Scientist: The starting design is a nanobody against a bacterial DUF4258 domain-containing protein.

Target: MDYRLTRHAIEGLGERSIPLQLVEMVLADPEQQFEEDGLMVYQSRFEGTQGKTYLLRVFVNTAVSPARVVTVYRTSKLNKYWR

Starting binder: QVQLQESGGGLVMTGGSLRLSCAVSGRTFSIYVMAWFRQAPGKEREFVSGMLWSGGSTYSADSVKDRFTISRDKTKNTVYLQMNSLKPEDTAVYYCAAYVLEEVPDDGTYRVTTYWGQGTQVTVSS

The two are predicted to dock like this:
């Protein structure tokens, strides 16, 4: 999708050491996508160091064009967020 | 405004190694991420490995993460892909990519622009 990144999203990627390519991969071919609190959530599972599985969650305001990535984070709490 | 030139491709036997280079020139101060992609005949281009331009943080696709390593030379504008334990399925054209962040004036957001090299052929034979 055509998108922009907010400053908050850029800062979050750096603080959390999340590679931009992972965000692009999730946005291009998400394992799951759904609406949460007025934003679209695009999310996929990835294998981290030592074989540990993480969920990358990308929050997008799709009510504007181009879409705006507002928050990105990675979590090991798959049972909580995996749909 | 960023130019990329790959080199180091060639023919190698299964189990062998190659080191690809990507020479980067132009407005390199605006680069956020460098990455390697590959494309085999009849397939879509796929992500191989990437790293922050500033260094430190790297990520590789699951299929290559134990065999391929991305790096850069801090004294040169050159990015490398060290490929070990090569397999026939690694045969592809390998592309270097630069992800450039540009602030959109008066918008408070950033656009990502991706620049691509011409590619270098890697062929892994039995």
């Amino acid at each position: 999708m055509d998108y922009r990144l907010t400053r908050h999203a850029i800062e979050g990627l750096g603080e959390r050491s999340i590679p931009l390519q992972l965000v692009e991969m999730v946005l291009a071919d998400p394992e799951q996508q759904f609406e949460e609190d007025g934003l679209m959530v695009y999310q996929s599972r990835f294998e981290g160091t030592q074989g540990k599985t993480y969920l990358l969650r990308v929050f997008v305001n799709t009510a504007v064009s181009p879409a705006r990535v507002v928050t990105v984070y990675r979590t090991s709490k798959l049972n909580k967020y995996w749909r | 405004q960023v130019q990329l030139q790959e080199s180091g491709g060639g023919l190698v036997m299964t189990g062998g190694s190659l080191r690809l280079s990507c020479a980067v020139s132009g407005r390199t101060f605006s680069i956020y991420v460098m990455a390697w992609f590959r494309q085999a005949p009849g397939k879509e281009r796929e992500f191989v490995s990437g790293m922050l331009w500033s260094g430190g943080s790297t990520y590789s696709a699951d299929s290559v993460k134990d065999r391929f390593t991305i790096s850069r030379d801090k004294t040169k504008n050159t990015v490398y892909l060290q490929m070990n334990s090569l397999k026939p399925e690694d045969t592809a054209v390998y592309y270097c990519a630069a992800y450039v962040l540009e602030e959109v004036p008066d918008d408070g957001t950033y656009r990502v622009t991706t620049y691509w090299g011409q590619g270098t052929q890697v062929t892994v034979s039995s």

How does it sit?

Colleague: The structures and outcomes here are all computed rather than measured. Numbering runs sequentially along each chain, with no antibody scheme. CDR3 lies along target residues Y3 to I10, and binder Y110 pairs its backbone with target L5. All three CDRs and framework F47 meet the target's stretch from P19 to M25. Binder E103, D107 and K65 form salt bridges with target R7, R68 and E47, respectively.

Scientist: In CDR1, Y32 rests on target L20 and V33 on target Q21. Is Y32H/V33S beneficial, detrimental or neutral?

Colleague: Strongly beneficial in the prediction, so it becomes the incumbent, our best so far. H32 touches target L13 and L20, while S33 meets target P19 and hydrogen-bonds to L20's backbone. A small hydroxyl side chain plausibly suits that exposed backbone, though the mutations share the credit.

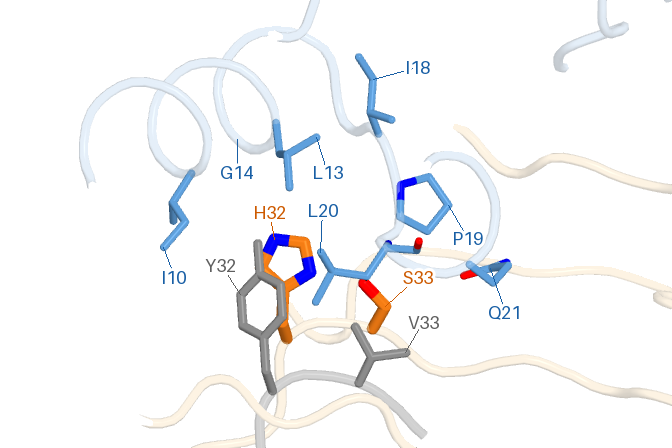
Y32H/V33S near target L13, P19, L20 and Q21, with old side chains gray, new ones orange and target residues blue. Dashes in these pictures mark polar contacts in a single prediction; the discussion ignores those that don't recur across predictions.

Scientist: G55 in CDR2 grazes target S17, and Y99 in CDR3 lies against target L20 and Q21. Does G55V/Y99P qualify as an improvement?

Colleague: It doesn't; predicted binding goes down. Both positions keep their neighbors, but binder S33 loses its hydrogen bond and its contact with target P19. Proline or valine may strain its loop.

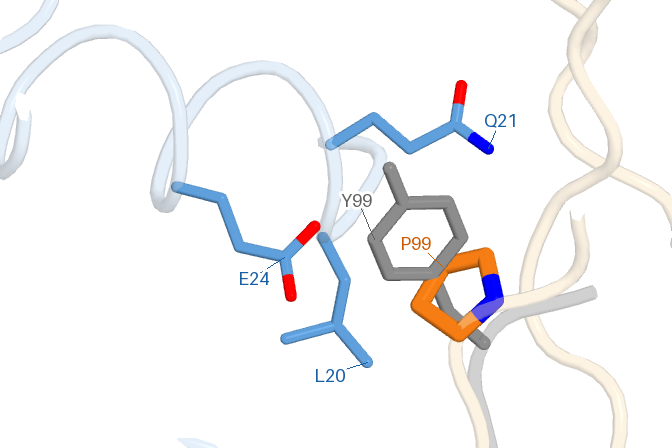
Y99P with target L20, Q21 and E24.

Scientist: D107 now forms salt bridges with target R4 and R68. Y110, besides its backbone pairing, touches target R7 and I10 and hydrogen-bonds to R7. Which ranks higher, D107Q/Y110Q or the incumbent?

Colleague: The incumbent is predicted to bind more strongly. Q107 only hydrogen-bonds to target R68, and Q110 keeps target L5 and I10 but loses R7. Giving up both charge pairing and packing on this arginine-rich surface probably hurts.

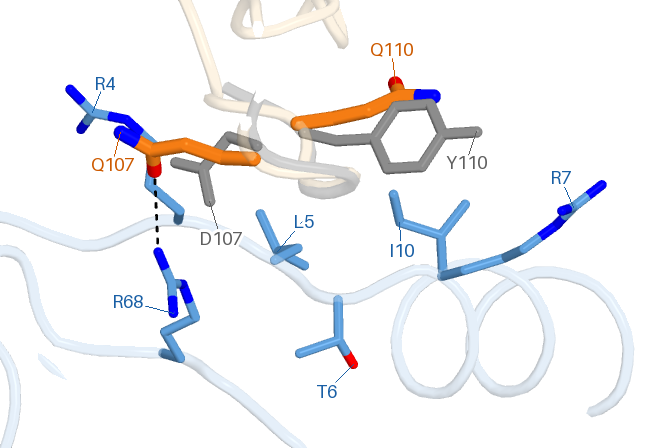
D107Q/Y110Q with target R4, L5, R7, I10 and R68.

Scientist: S33 holds target P19 and L20, and L101 in CDR3 spans target I10 and L20. How would you rate S33P/L101V?

Colleague: Very harmful, most likely. Proline has no hydroxyl to offer and only brushes target Q21. The shorter V101 reaches just I10, and binder H32 loses its contacts too. I infer that the grip around target L20 comes apart.

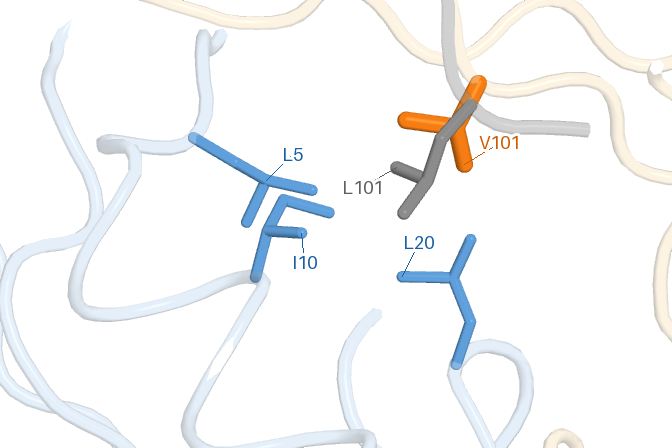
L101V with target L5, I10 and L20.

Scientist: T109 in CDR3 touches target R4, L5 and R68. Would changing it along with that same serine, as S33T/T109S, raise or lower binding?

Colleague: Neither, in the model, so the incumbent stays. T33 retains a hydroxyl and the bond to target L20's backbone, which may explain the tolerance. S109 touches only target R68, at no apparent net cost.

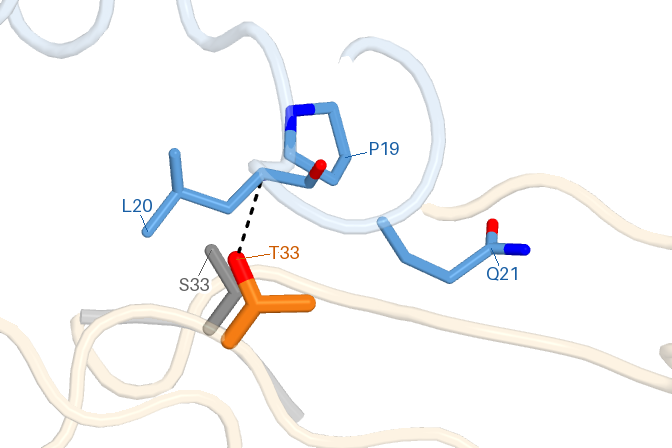
S33T with target P19, L20 and Q21.

Scientist: G50 in CDR2 skims target P19 and Q21, while R111 sits near the like-charged target R4. What happens with G50L/R111N?

Colleague: Predicted binding deteriorates sharply. Locally it looks attractive: L50 packs against P19 and Q21, and N111 hydrogen-bonds to R4. But binder S33 and Y59 both lose target P19, and S33's hydrogen bond goes. Leucine's bulk may be displacing them.

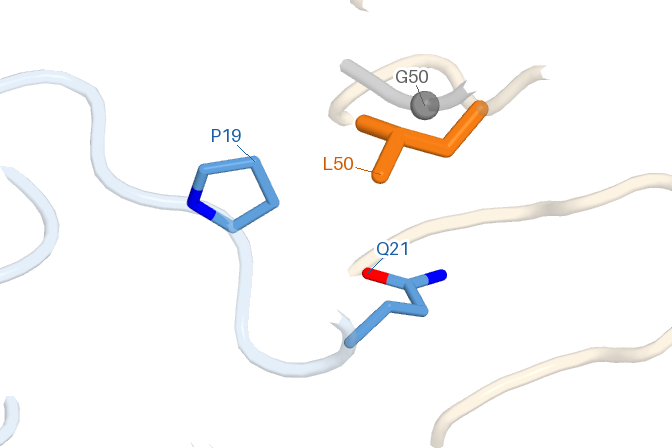
G50L with target P19 and Q21.

Scientist: Back to Y99, against target L20 and Q21. What label does Y99K get?

Colleague: Beneficial, by prediction, and it is the new incumbent. K99 keeps both contacts and adds a salt bridge with target E24. Lysine seems to do two jobs, packing with its hydrocarbon stem and pairing charges with its tip. Binder F37 also gains target Q21.

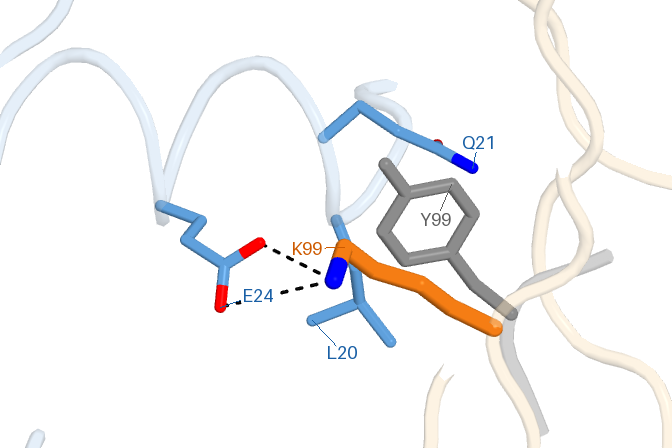
Y99K with target L20, Q21 and E24.

Scientist: G108 lightly touches target T6 and R7, and T109 still lies on R4, L5 and R68. Does G108D/T109S make the cut?

Colleague: No, modelled binding drops. D108 gains a salt bridge with target R7 and S109 keeps only R68, while binder S57 and Y59 lose contacts at target R16 and S17. T109S was tolerated in another pairing, so I suspect that replacing the flexible glycine shifts the binder.

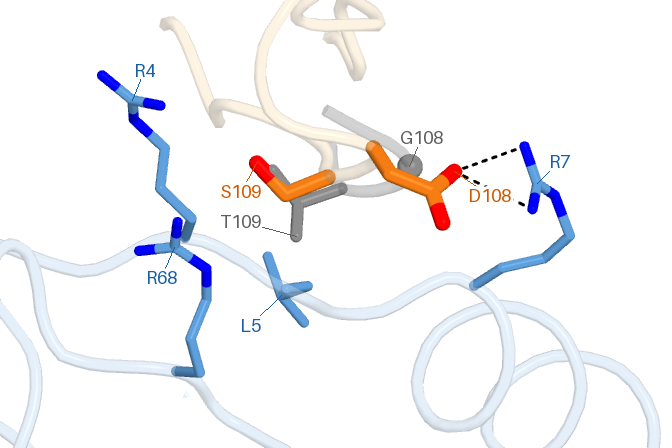
G108D/T109S with target R4, L5, R7 and R68.

Scientist: Y59 in CDR2 covers target S17, I18, P19 and L22, hydrogen-bonding to R74 and R16's backbone. A97 just reaches target Q21. How does Y59L/A97S rank?

Colleague: Below the incumbent in predicted binding. L59 retains only target L22, while S97 remains marginal. Leucine lacks tyrosine's reach and hydroxyl, the likely cause.

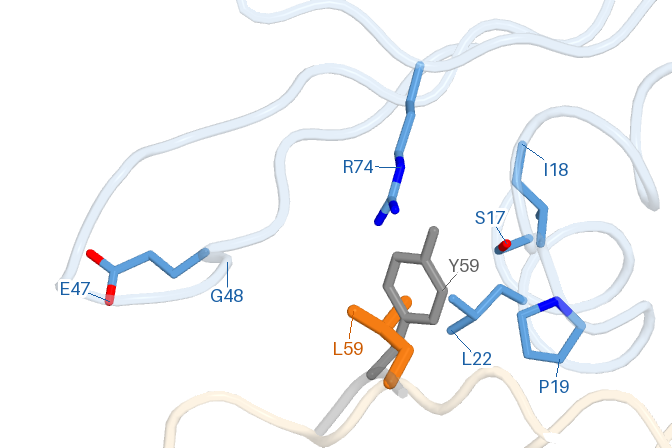
Y59L with target S17, I18, P19, L22 and R74.

Scientist: With that tyrosine's contacts as before, how do you rate Y59I alone?

Colleague: Harmful, most likely. Isoleucine also keeps only target L22. This isolates position 59 and suggests that hydrophobicity alone cannot replace a broad ring with a polar tip.

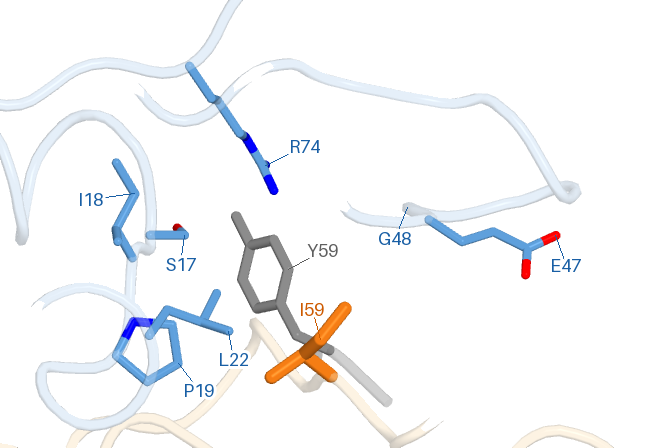
Y59I with target S17, I18, P19, L22 and R74.

Scientist: I31 in CDR1 has no stable target contact, and T114 in CDR3 grazes target E24. Would I31L/T114S raise or lower binding?

Colleague: Raise it, the prediction says, and this variant becomes the incumbent. Neither position gains a contact. Binder S33 adds packing on target L20 while H32 loses target L13, so the contacts don't really explain the gain.

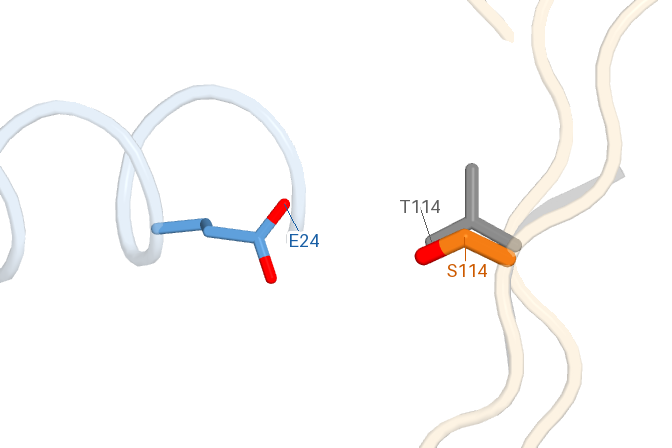
T114S with target E24.

Scientist: H32 rests on target L20, and S114 is at the edge of target E24. What happens with H32I/S114V?

Colleague: Expected binding falls steeply. I32 only skims target I10, L13 and L20, and V114 has no lasting contact. Binder S33 again loses P19 and its hydrogen bond. These branched side chains may unseat CDR1, but I can't separate their effects.

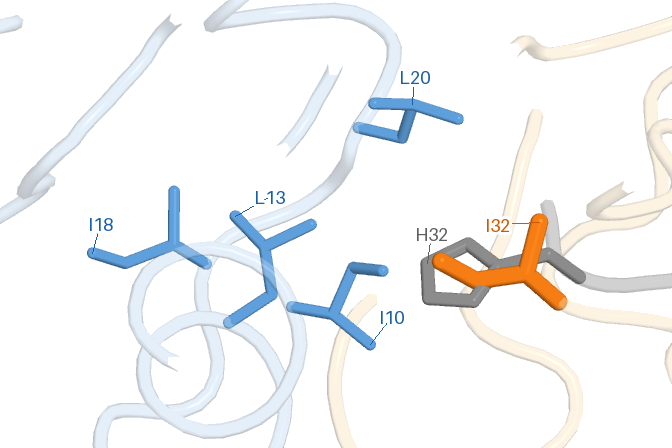
H32I with target I10, L13, I18 and L20.

Scientist: M34 in CDR1 brushes target Q21, and T109 now touches target R4 and R68. Your label for M34V/T109D?

Colleague: Strongly detrimental, as modelled. D109 adds a salt bridge with R68, but V34 falls out of contact and neighboring S33 loses target P19 and L20. Residue 34 usually faces a nanobody's core, so shortening it could disturb CDR1.

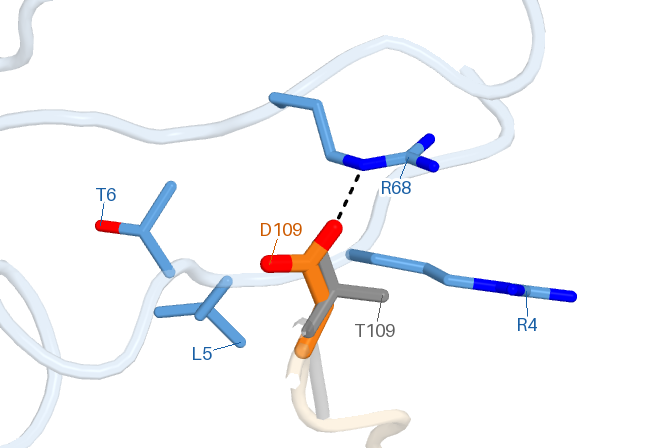
T109D with target R4, L5, T6 and R68.

Scientist: Y110 still engages target L5, R7 and I10, and R111 remains near target R4. Does Y110L/R111K count as an improvement?

Colleague: It doesn't; predicted binding is flat, and the incumbent stays. L110 keeps the backbone pairing and R7 packing but loses I10 and the R7 hydrogen bond. K111 has no persistent contact. Either the tyrosine is dispensable, or reduced repulsion from R4 offsets its loss.

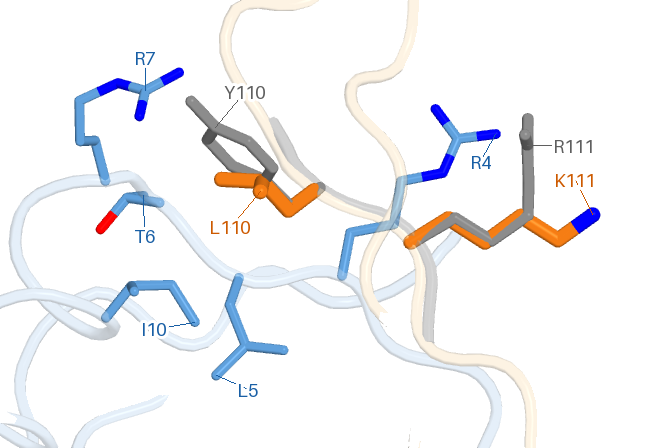
Y110L/R111K with target R4, L5, R7 and I10.

Scientist: S33 touches target P19 and hydrogen-bonds with L20 and Q21, and A35 packs against Q21. Which is stronger, S33V/A35V or the incumbent?

Colleague: The incumbent, by a wide predicted margin. V33 keeps only target P19. V35 still meets target Q21, but binder F37 loses it. A missing hydroxyl and extra bulk could both contribute.

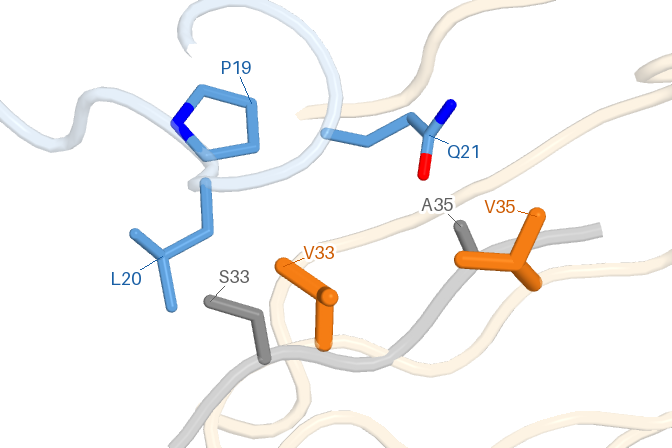
S33V/A35V with target P19, L20 and Q21.

Scientist: T109 remains against target R4 and R68. How do you rate T109D alone?

Colleague: Neutral, most likely, so it isn't carried forward. The R68 salt bridge forms and target L5 is touched, but an exposed charge pair may barely repay the cost of shedding water. That points to M34V as the trouble in the earlier pair.

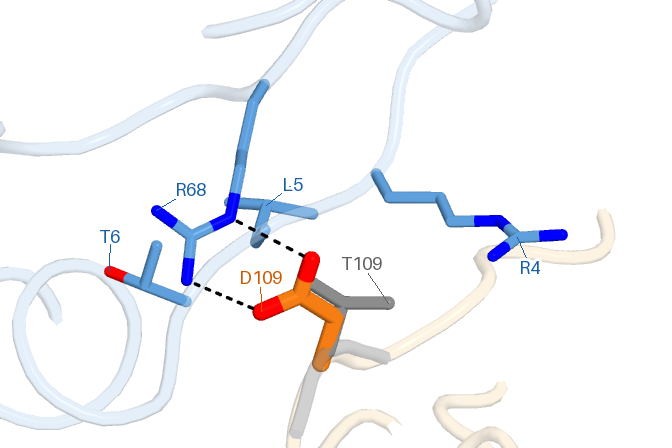
T109D with target R4, L5, T6 and R68.

Scientist: Which design comes out best overall?

Colleague: The one carrying I31L/Y32H/V33S/Y99K/T114S. It is predicted to bind far better than the start, with a confidently modelled interface.

Final binder: QVQLQESGGGLVMTGGSLRLSCAVSGRTFSLHSMAWFRQAPGKEREFVSGMLWSGGSTYSADSVKDRFTISRDKTKNTVYLQMNSLKPEDTAVYYCAAKVLEEVPDDGTYRVTSYWGQGTQVTVSS

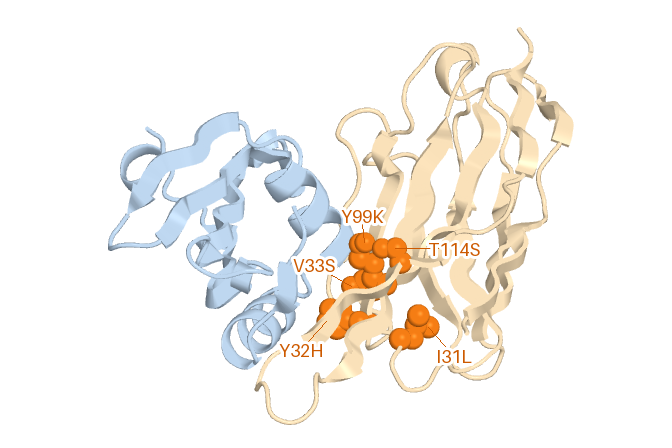
The final complex, with the target pale blue, the binder pale orange and side chains that differ from the start as orange spheres.

Scientist: So what does this target want from a binder?

Colleague: The predictions favor a close fit around its P19, L20 and Q21. On the binder, that means serine or threonine at 33 for the backbone hydrogen bond, tyrosine at 59 for packing and polar contacts, and lysine at 99 to reach target E24. Paired mutations also support keeping H32, L101 and M34, and an acidic 107 facing target R4 and R68. Position 110 maintains its backbone pairing with target L5 across different side chains, and 109 tolerates small polar or acidic ones.

The predictions argue against aliphatic replacements at 59 and, less directly, against proline at 33 or 99, bulk at 35 or 50, and replacing G108. A new contact or salt bridge appears to be a poor trade if it loosens the hold on the target's R16 to Q21 stretch.